User: The target is the putative monothiol glutaredoxin ycf64-like protein from Hypnea.

Target sequence: MQKNFNTTIETLIKQYPIVLFIKGDKYSQKCNFSKQAVDILNKFNIEYHTINVLNNKKLKDQLKIHSQWPTIPQLYINQEFIGGTDIIINLYKTLKLHEILEVHVNS

Starting minibinder sequence: GERYRRLRRASLTFEAQLDVAARQGASEEELIGLLRIAHEQSAILRGLVSDDDFVARYREHFRRRAAEGRLSEVEAHVAGFRDLMAELLARVAQ

Co-folded model of the target and the binder:
Amino acid sequence: MQKNFNTTIETLIKQYPIVLFIKGDKYSQKCNFSKQAVDILNKFNIEYHTINVLNNKKLKDQLKIHSQWPTIPQLYINQEFIGGTDIIINLYKTLKLHEILEVHVNS
Amino acid sequence: GERYRRLRRASLTFEAQLDVAARQGASEEELIGLLRIAHEQSAILRGLVSDDDFVARYREHFRRRAAEGRLSEVEAHVAGFRDLMAELLARVAQ
């Protein structure tokens, strides 16, 4: 029987279809990587939820374990880890990000 | 259905991760490490192909694309991965 040791992360990513873990909030980011990720998502007419990792150091450590990705920001769509800022930029520039967001844009 | 859409999103995500890493100078060994993580994180991939077979098929597709002589090494890695995922997506579409 497997136990799920990342319950807090799993609860958050289950509650919202699109979750972006950042340093700061949706209106005032504390680092350039978080600002870039927010700026890109704001180009789409979609709802998404941000969670400020600076308010909870334990959360930041849990995210690293859950995604096996060492940096912030982290984007999750439908409970699946997508990537950080470099990945978001790549998907945006290659016109693939809209397809990944498609189910939420066209609903 | 749902399995296809989930694998398609994962495919685009992992392709982007591979492309970024390769452009930043990641070795083939490091890129294979990313593929093993991707396989571990996808229940759909685990049901379609073993970890070792996933890697072996990736190498086969990469080597074929690189041998064509028209692609940079980065381009060959991305194209090879794209070819592999197209094969697996076709199996899910059946």

Advisor: All structures and outcomes here are computed predictions of the binding interface, not measurements.

User: Is a binder with Arg6Tyr and Arg82Leu predicted to bind less or more avidly than its parent, the starting design?

Advisor: Less avidly, by prediction. On the binder's first helix, Arg6 forms a salt bridge with target Glu80, whereas tyrosine only grazes target Asn78 and Glu80. Leu82, on the binder's fifth helix, removes a positive charge near target Lys96, but any relief seems outweighed by the lost bridge. The parent stays.

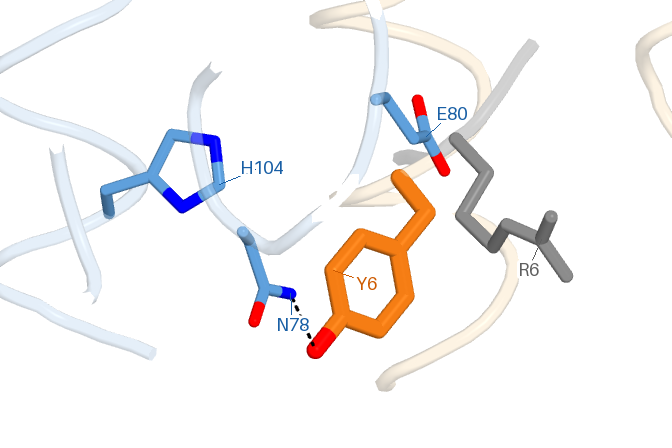
Arg6Tyr near target Asn78, Glu80 and His104, with the old side chain gray, the new one orange and target residues blue. Throughout, dashed lines are the polar contacts of just the one model drawn; the text follows the consensus of the predictions, so the two can differ.

User: What is the verdict on Val20Ile, Gln24Leu and Glu40Asp: a help, a hindrance, or neither?

Advisor: A large predicted hindrance, and the binder cannot be placed reliably. In the parent, Val20 rests against target Asp86, Ile87 and Asn90, while binder Gln24 and Glu40 hydrogen-bond to target Asp86 and Gln68, respectively. Leucine's side chain cannot make such a bond, aspartate may fall short, and isoleucine may crowd its site.

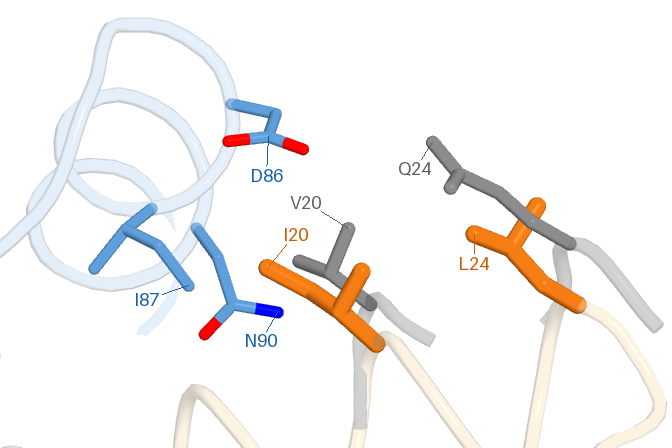
Val20Ile and Gln24Leu beside target Asp86, Ile87 and Asn90.

User: Do Ala16Gly, Gln17His and Val20Ala improve binding, or are they a liability?

Advisor: They are a severe predicted liability, leaving the binding position uncertain. The parent's Ala16 touches target Asn90 and Leu91, and its Gln17 lies against target Trp69 and Ile87 while hydrogen-bonding to the backbone of target Ile82. Trimming binder positions 16 and 20 probably costs packing, glycine can loosen a helix, and histidine may miss the backbone bond.

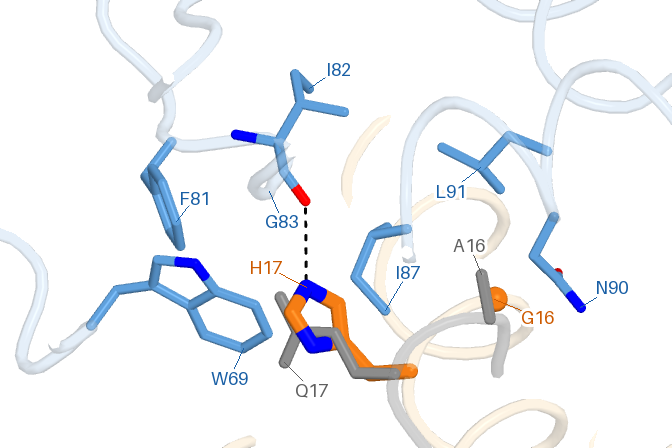
Gln17His and Ala16Gly among target Trp69, Ile82, Ile87, Asn90 and Leu91.

User: Do Arg8Lys, Ala16Ser and Gln17Thr improve affinity?

Advisor: No, predicted affinity drops sharply, and no dependable complex emerges. Lysine keeps the charge that binder Arg8 pairs with target Glu99, but has less reach. Serine adds a hydroxyl near target Asn90, and threonine is probably too short to bond to the backbone of target Ile82. No single edit can be blamed.

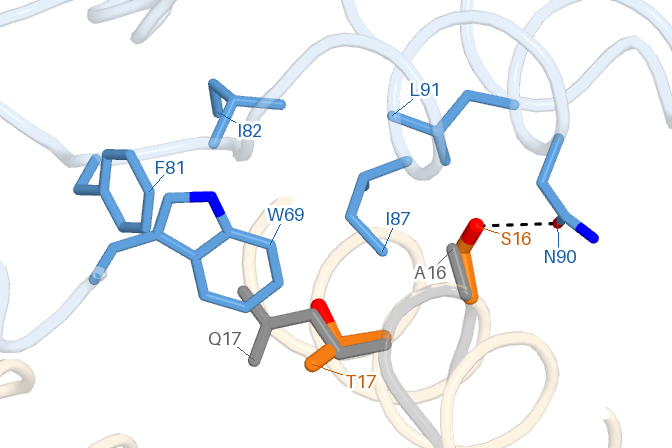
Ala16Ser and Gln17Thr near target Trp69, Ile82, Ile87, Asn90 and Leu91.

User: Does the design with Gly1Ser and Ala16Ser bind more tightly than the parent?

Advisor: Yes, it is predicted to bind more tightly, and it becomes the parent. Binder Ser16 keeps alanine's contact with target Leu91 and gains a hydrogen bond to target Asn90. That bond is the likelier cause, since binder position 1, in a loop, has no lasting target contact either way. It also suggests that serine alone did not sink the previous design.

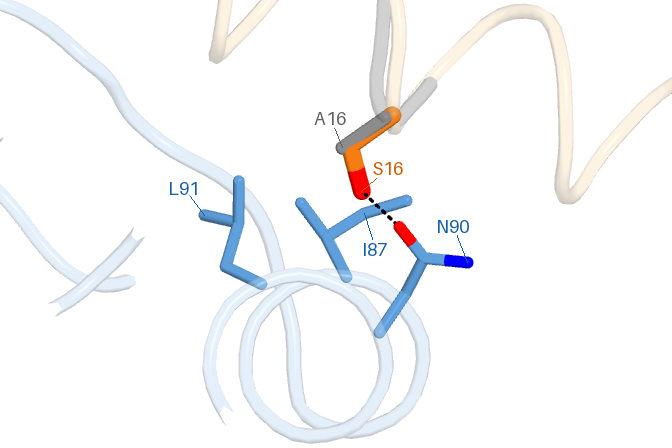
Ala16Ser beside target Ile87, Asn90 and Leu91.

User: With Asp19Glu, Gln24Lys and Glu40Gln, does it bind less or more avidly?

Advisor: More avidly in the prediction, so all three edits carry forward. Binder Lys24 replaces a hydrogen bond to target Asp86 with a salt bridge, and binder Gln40 preserves the bond to target Gln68. Binder position 19 loses its hydrogen bond to target Asn90, now only brushing it and target Lys96. The new charge pair plausibly outweighs that loss.

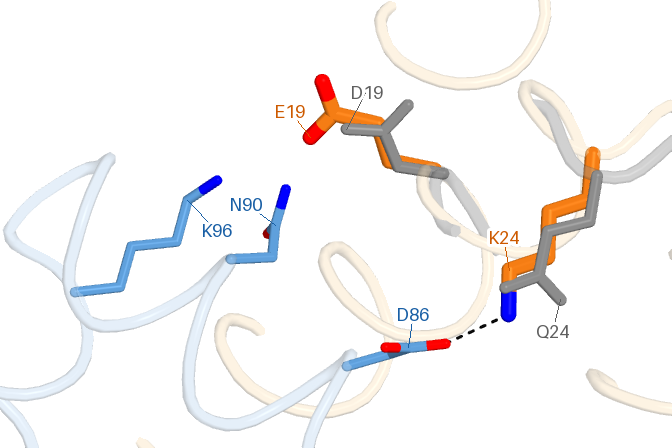
Asp19Glu and Gln24Lys with target Asp86, Asn90 and Lys96.

User: Are Ser11Ala and Gln40Glu a help, a hindrance, or neither?

Advisor: A hindrance to predicted binding, so neither is kept. On the binder's second helix, Glu40 only skims target Gln68, where glutamine makes a hydrogen bond. Binder position 11 has no steady contact before or after. The salt bridge from binder Arg6 to target Glu80 also disappears, which the local contacts do not explain.

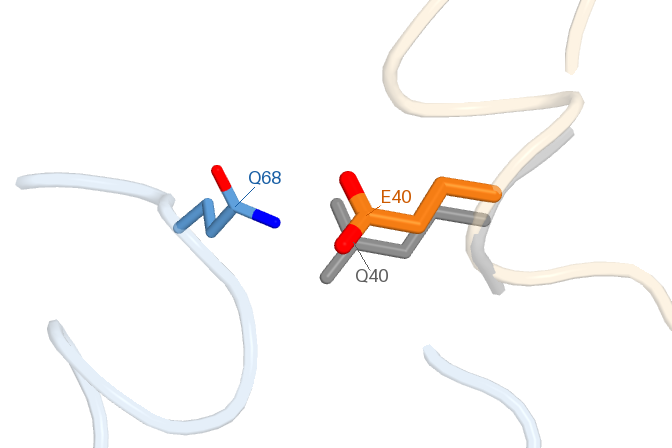
Gln40Glu beside target Gln68.

User: Do Glu2Asp, Arg9Ile and Leu12Glu improve binding, or are they a liability?

Advisor: They are a major predicted liability, with no trustworthy placement of the binder. The parent's Leu12 nestles against target Lys96, Glu99 and Ile100, so glutamate would put a negative charge beside an acid and a hydrophobic side chain. Isoleucine may also disturb the contact binder Arg9 makes with target Ile100. The parent's Glu2 does not engage the target.

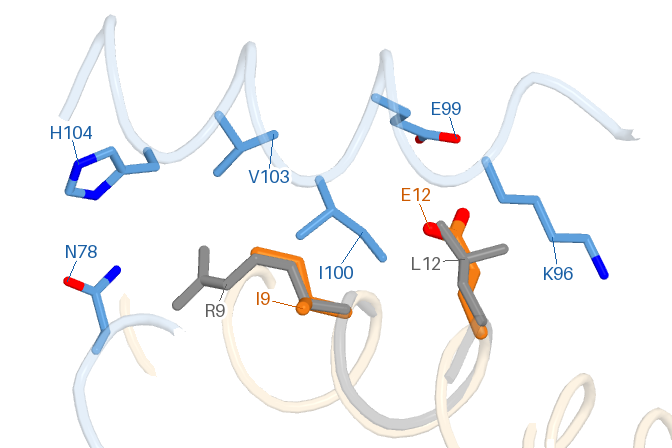
Leu12Glu and Arg9Ile near target Lys96, Glu99, Ile100 and Val103.

User: Is affinity improved by Glu15Val, Arg23Trp and Arg82Ala?

Advisor: No, computed affinity falls steeply. Binder Glu15 forms a salt bridge with target Lys96, which valine hardly reaches. Binder position 23 makes no stable contact in either form, and binder Ala82 removes the like charge near that lysine. Losing the bridge is the most apparent cost.

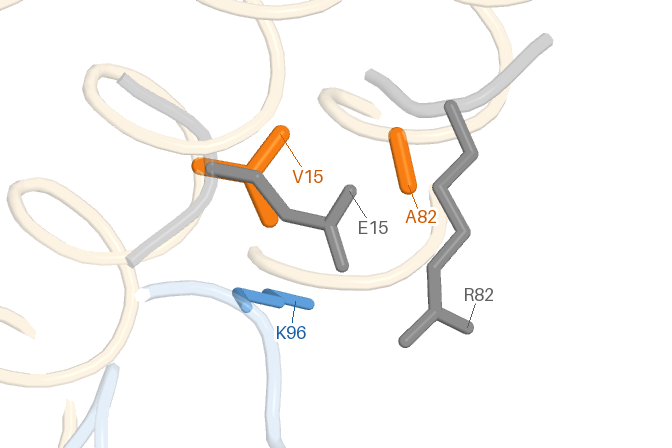
Glu15Val and Arg82Ala around target Lys96.

User: Does the design with Glu19Asp, Val20Glu and Ile37Lys bind more tightly than the parent?

Advisor: No; modelled binding is far weaker, and the arrangement of the complex is uncertain. Binder Val20 sits against target Ile87 and Asn90, where glutamate could bury a charge and repel target Asp86. Lysine may also spoil the packing of binder Ile37 against target Gln68. Binder Asp19 is less suspect, since the starting design accommodates it.

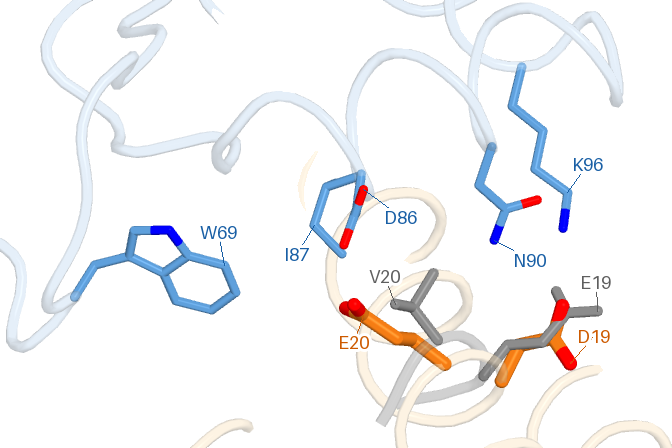
Val20Glu and Glu19Asp near target Asp86, Ile87, Asn90 and Lys96.

User: Do Ser16Ala and Lys24Arg make it bind less or more avidly?

Advisor: Less avidly, as modelled. Binder Ala16 still touches target Leu91 but gives up the hydrogen bond to target Asn90. Binder Arg24 keeps the salt bridge to target Asp86 and adds packing there, so the missing hydroxyl is the likelier cause, consistent with the earlier gain.

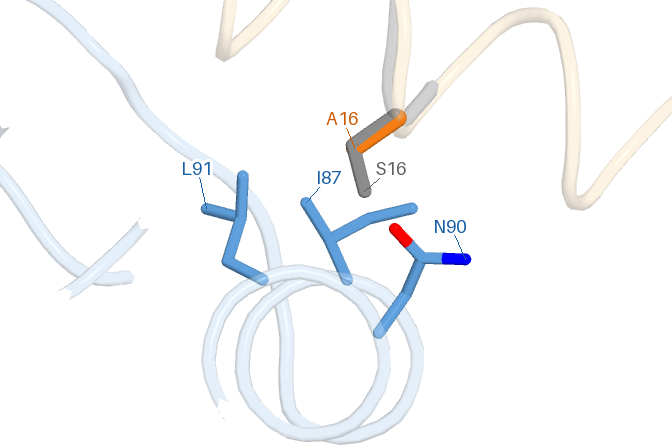
Ser16Ala beside target Ile87, Asn90 and Leu91.

User: What about Thr13Phe, Ser16Tyr and Gln40Tyr: help, hindrance, or neither?

Advisor: A strong predicted hindrance, without a credible bound arrangement. The parent's Thr13 fits against target Ile82, and its Ser16 against target Asn90 and Leu91. Aromatic rings probably overfill these close-fitting sites. Tyrosine at binder position 40 may also forfeit the hydrogen bond to target Gln68.

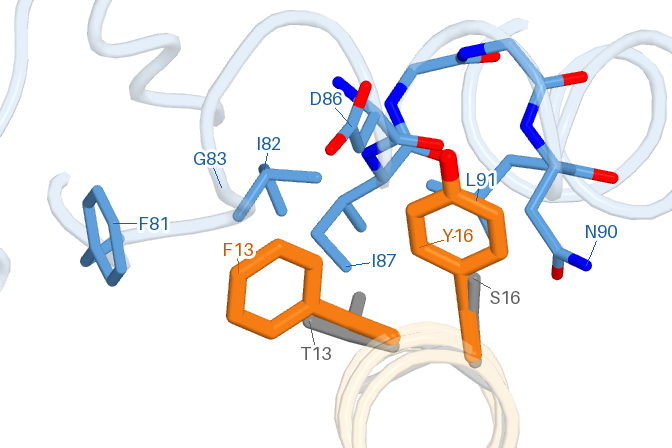
Thr13Phe and Ser16Tyr laid onto the parent's pose, near target Ile82, Ile87, Asn90 and Leu91.

User: Are Arg6Tyr and Glu19Thr an improvement or a liability?

Advisor: A serious liability for predicted binding. Binder Tyr6 lies against target Glu80 but cannot replace arginine's salt bridge, and binder Thr19 loses glutamate's faint contacts with target Asn90 and Lys96. Both designs containing Arg6Tyr fare worse, suggesting the charge matters, although neither isolates it.

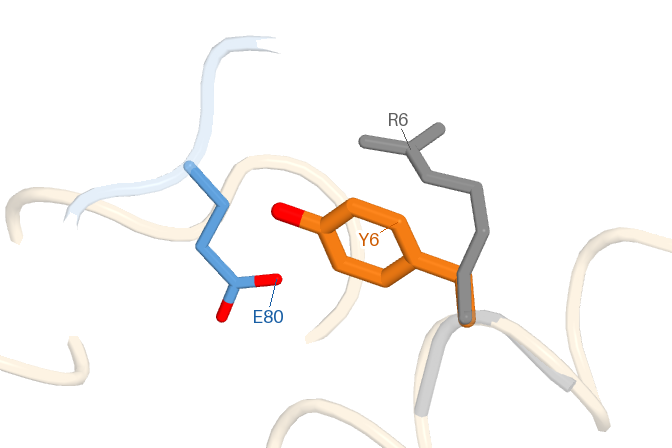
Arg6Tyr beside target Glu80.

User: Do Arg9Tyr, Phe14His and Gln40Glu improve affinity?

Advisor: Yes, predicted affinity improves, making this the new parent. Binder Tyr9 lies against target Glu99 as well as Ile100, which arginine already touches, so the ring's broader packing may explain the gain. Binder position 14 has no persistent contact either way. Binder Glu40 keeps the hydrogen bond to target Gln68 this time, so that edit's effect seems to depend on context.

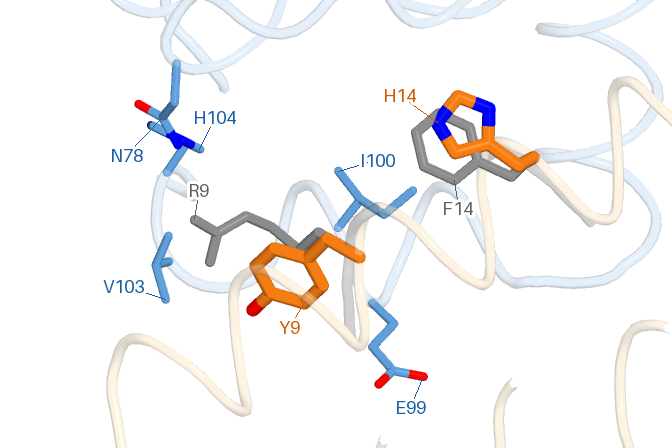
Arg9Tyr and Phe14His, shown with target Glu99, Ile100 and Val103.

User: With Tyr9Arg, Thr13Ile and Lys24Gln, does it bind more tightly than the parent?

Advisor: No; binding is expected to be weaker. Binder Arg9 gains a salt bridge to target Glu80 and still touches target Ile100, but leaves target Glu99. Binder Ile13 meets target Ile82, as threonine does. Binder Gln24 reduces the salt bridge with target Asp86 to a hydrogen bond, and binder Glu40 loses its bond to target Gln68. Together, the losses apparently outweigh the new bridge.

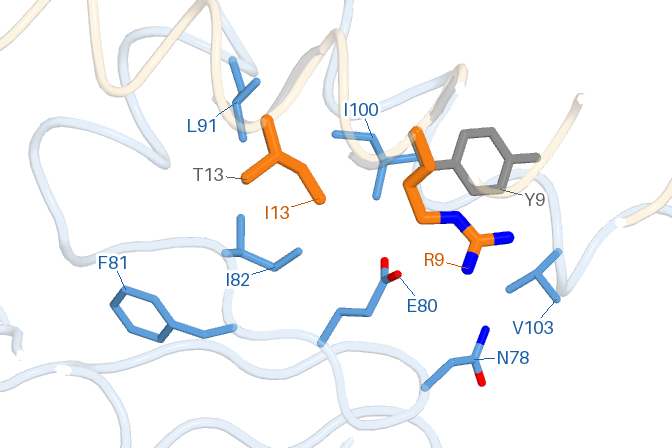
Tyr9Arg and Thr13Ile near target Glu80, Ile82 and Ile100.

User: Does the design with Tyr9Phe, Glu40His and Gln41Met bind less or more avidly?

Advisor: Far less avidly, by prediction. Binder Phe9 retains contact with target Ile100 but not Glu99, and binder His40 only grazes target His66 and Gln68. Binder Met41 packs against target His66, Ser67 and Phe81, but lacks glutamine's hydrogen bond to the Ser67 backbone. Added hydrophobic contact seems a poor substitute for the second helix's hydrogen bonds.

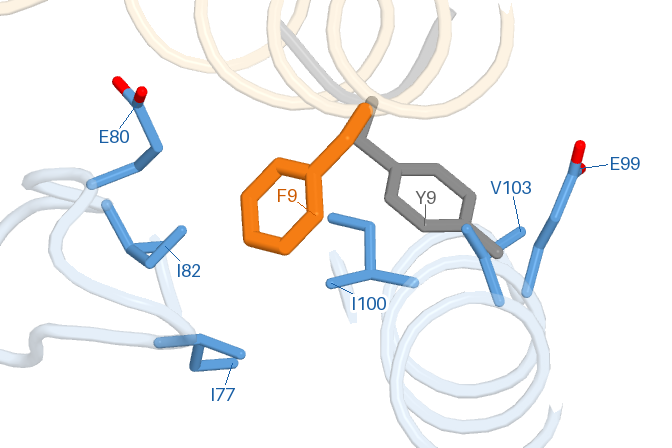
Tyr9Phe among target Glu80, Ile82, Glu99, Ile100 and Val103.

User: Do Leu12Phe and Gln17Asn improve binding, or are they a liability?

Advisor: They are a large predicted liability, and the binder's placement becomes unreliable. Phenylalanine may be too bulky for leucine's site against target Lys96, Glu99 and Ile100. Asparagine keeps glutamine's amide but is one carbon shorter, perhaps too short to bond to the backbone of target Ile82 and rest against target Ile87. The parent stays.

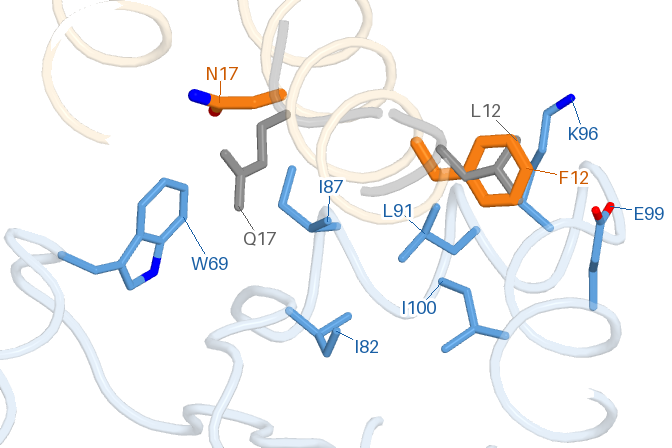
Leu12Phe and Gln17Asn near target Ile82, Ile87, Lys96, Glu99 and Ile100.

User: Which design is best overall?

Advisor: The predictions favor this sequence: SERYRRLRYASLTHESQLEVAARKGASEEELIGLLRIAHEQSAILRGLVSDDDFVARYREHFRRRAAEGRLSEVEAHVAGFRDLMAELLARVAQ

It carries Gly1Ser, Arg9Tyr, Phe14His, Ala16Ser, Asp19Glu and Gln24Lys, with position 40 back at glutamate. It is predicted to bind far better than the starting design, with a confidently modelled interface.

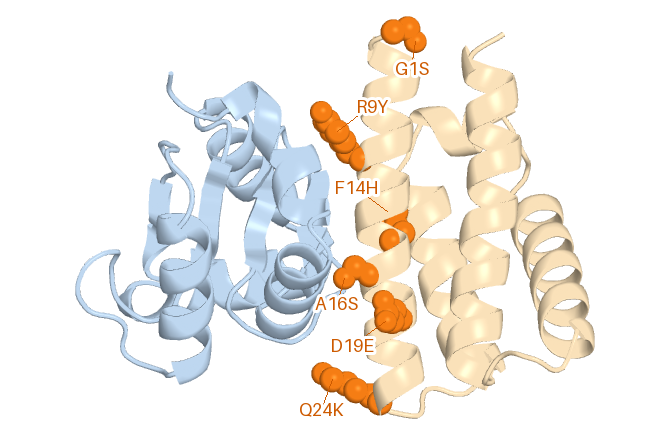
The final complex, with the target pale blue, the binder pale orange and side chains that differ from the start as orange spheres.

User: What does this target want from a binder?

Advisor: The predictions favor a first helix with a closely fitted center and complementary charges around it, though grouped edits make each preference an inference. Centrally, binder Tyr9 and Leu12 cover target Glu99 and Ile100, while the binder's compact Thr13 and Val20 meet target Ile82 and Ile87. A small hydroxyl at binder position 16 suits target Asn90, and binder Gln17 has the length to reach the backbone of target Ile82.

Around these, binder Arg6, Arg8 and Lys24 pair with target Glu80, Glu99 and Asp86, respectively, and binder Glu15 with target Lys96. On the second helix, the predictions favor binder Ile37 and a glutamate or glutamine at position 40 against target Gln68, with binder Gln41 bonding to the backbone of target Ser67.

They disfavor designs that put acids at binder positions 12 or 20, put aromatic rings at 12, 13 or 16, replace Gln17, or trade salt bridges and hydrogen bonds for hydrophobic side chains.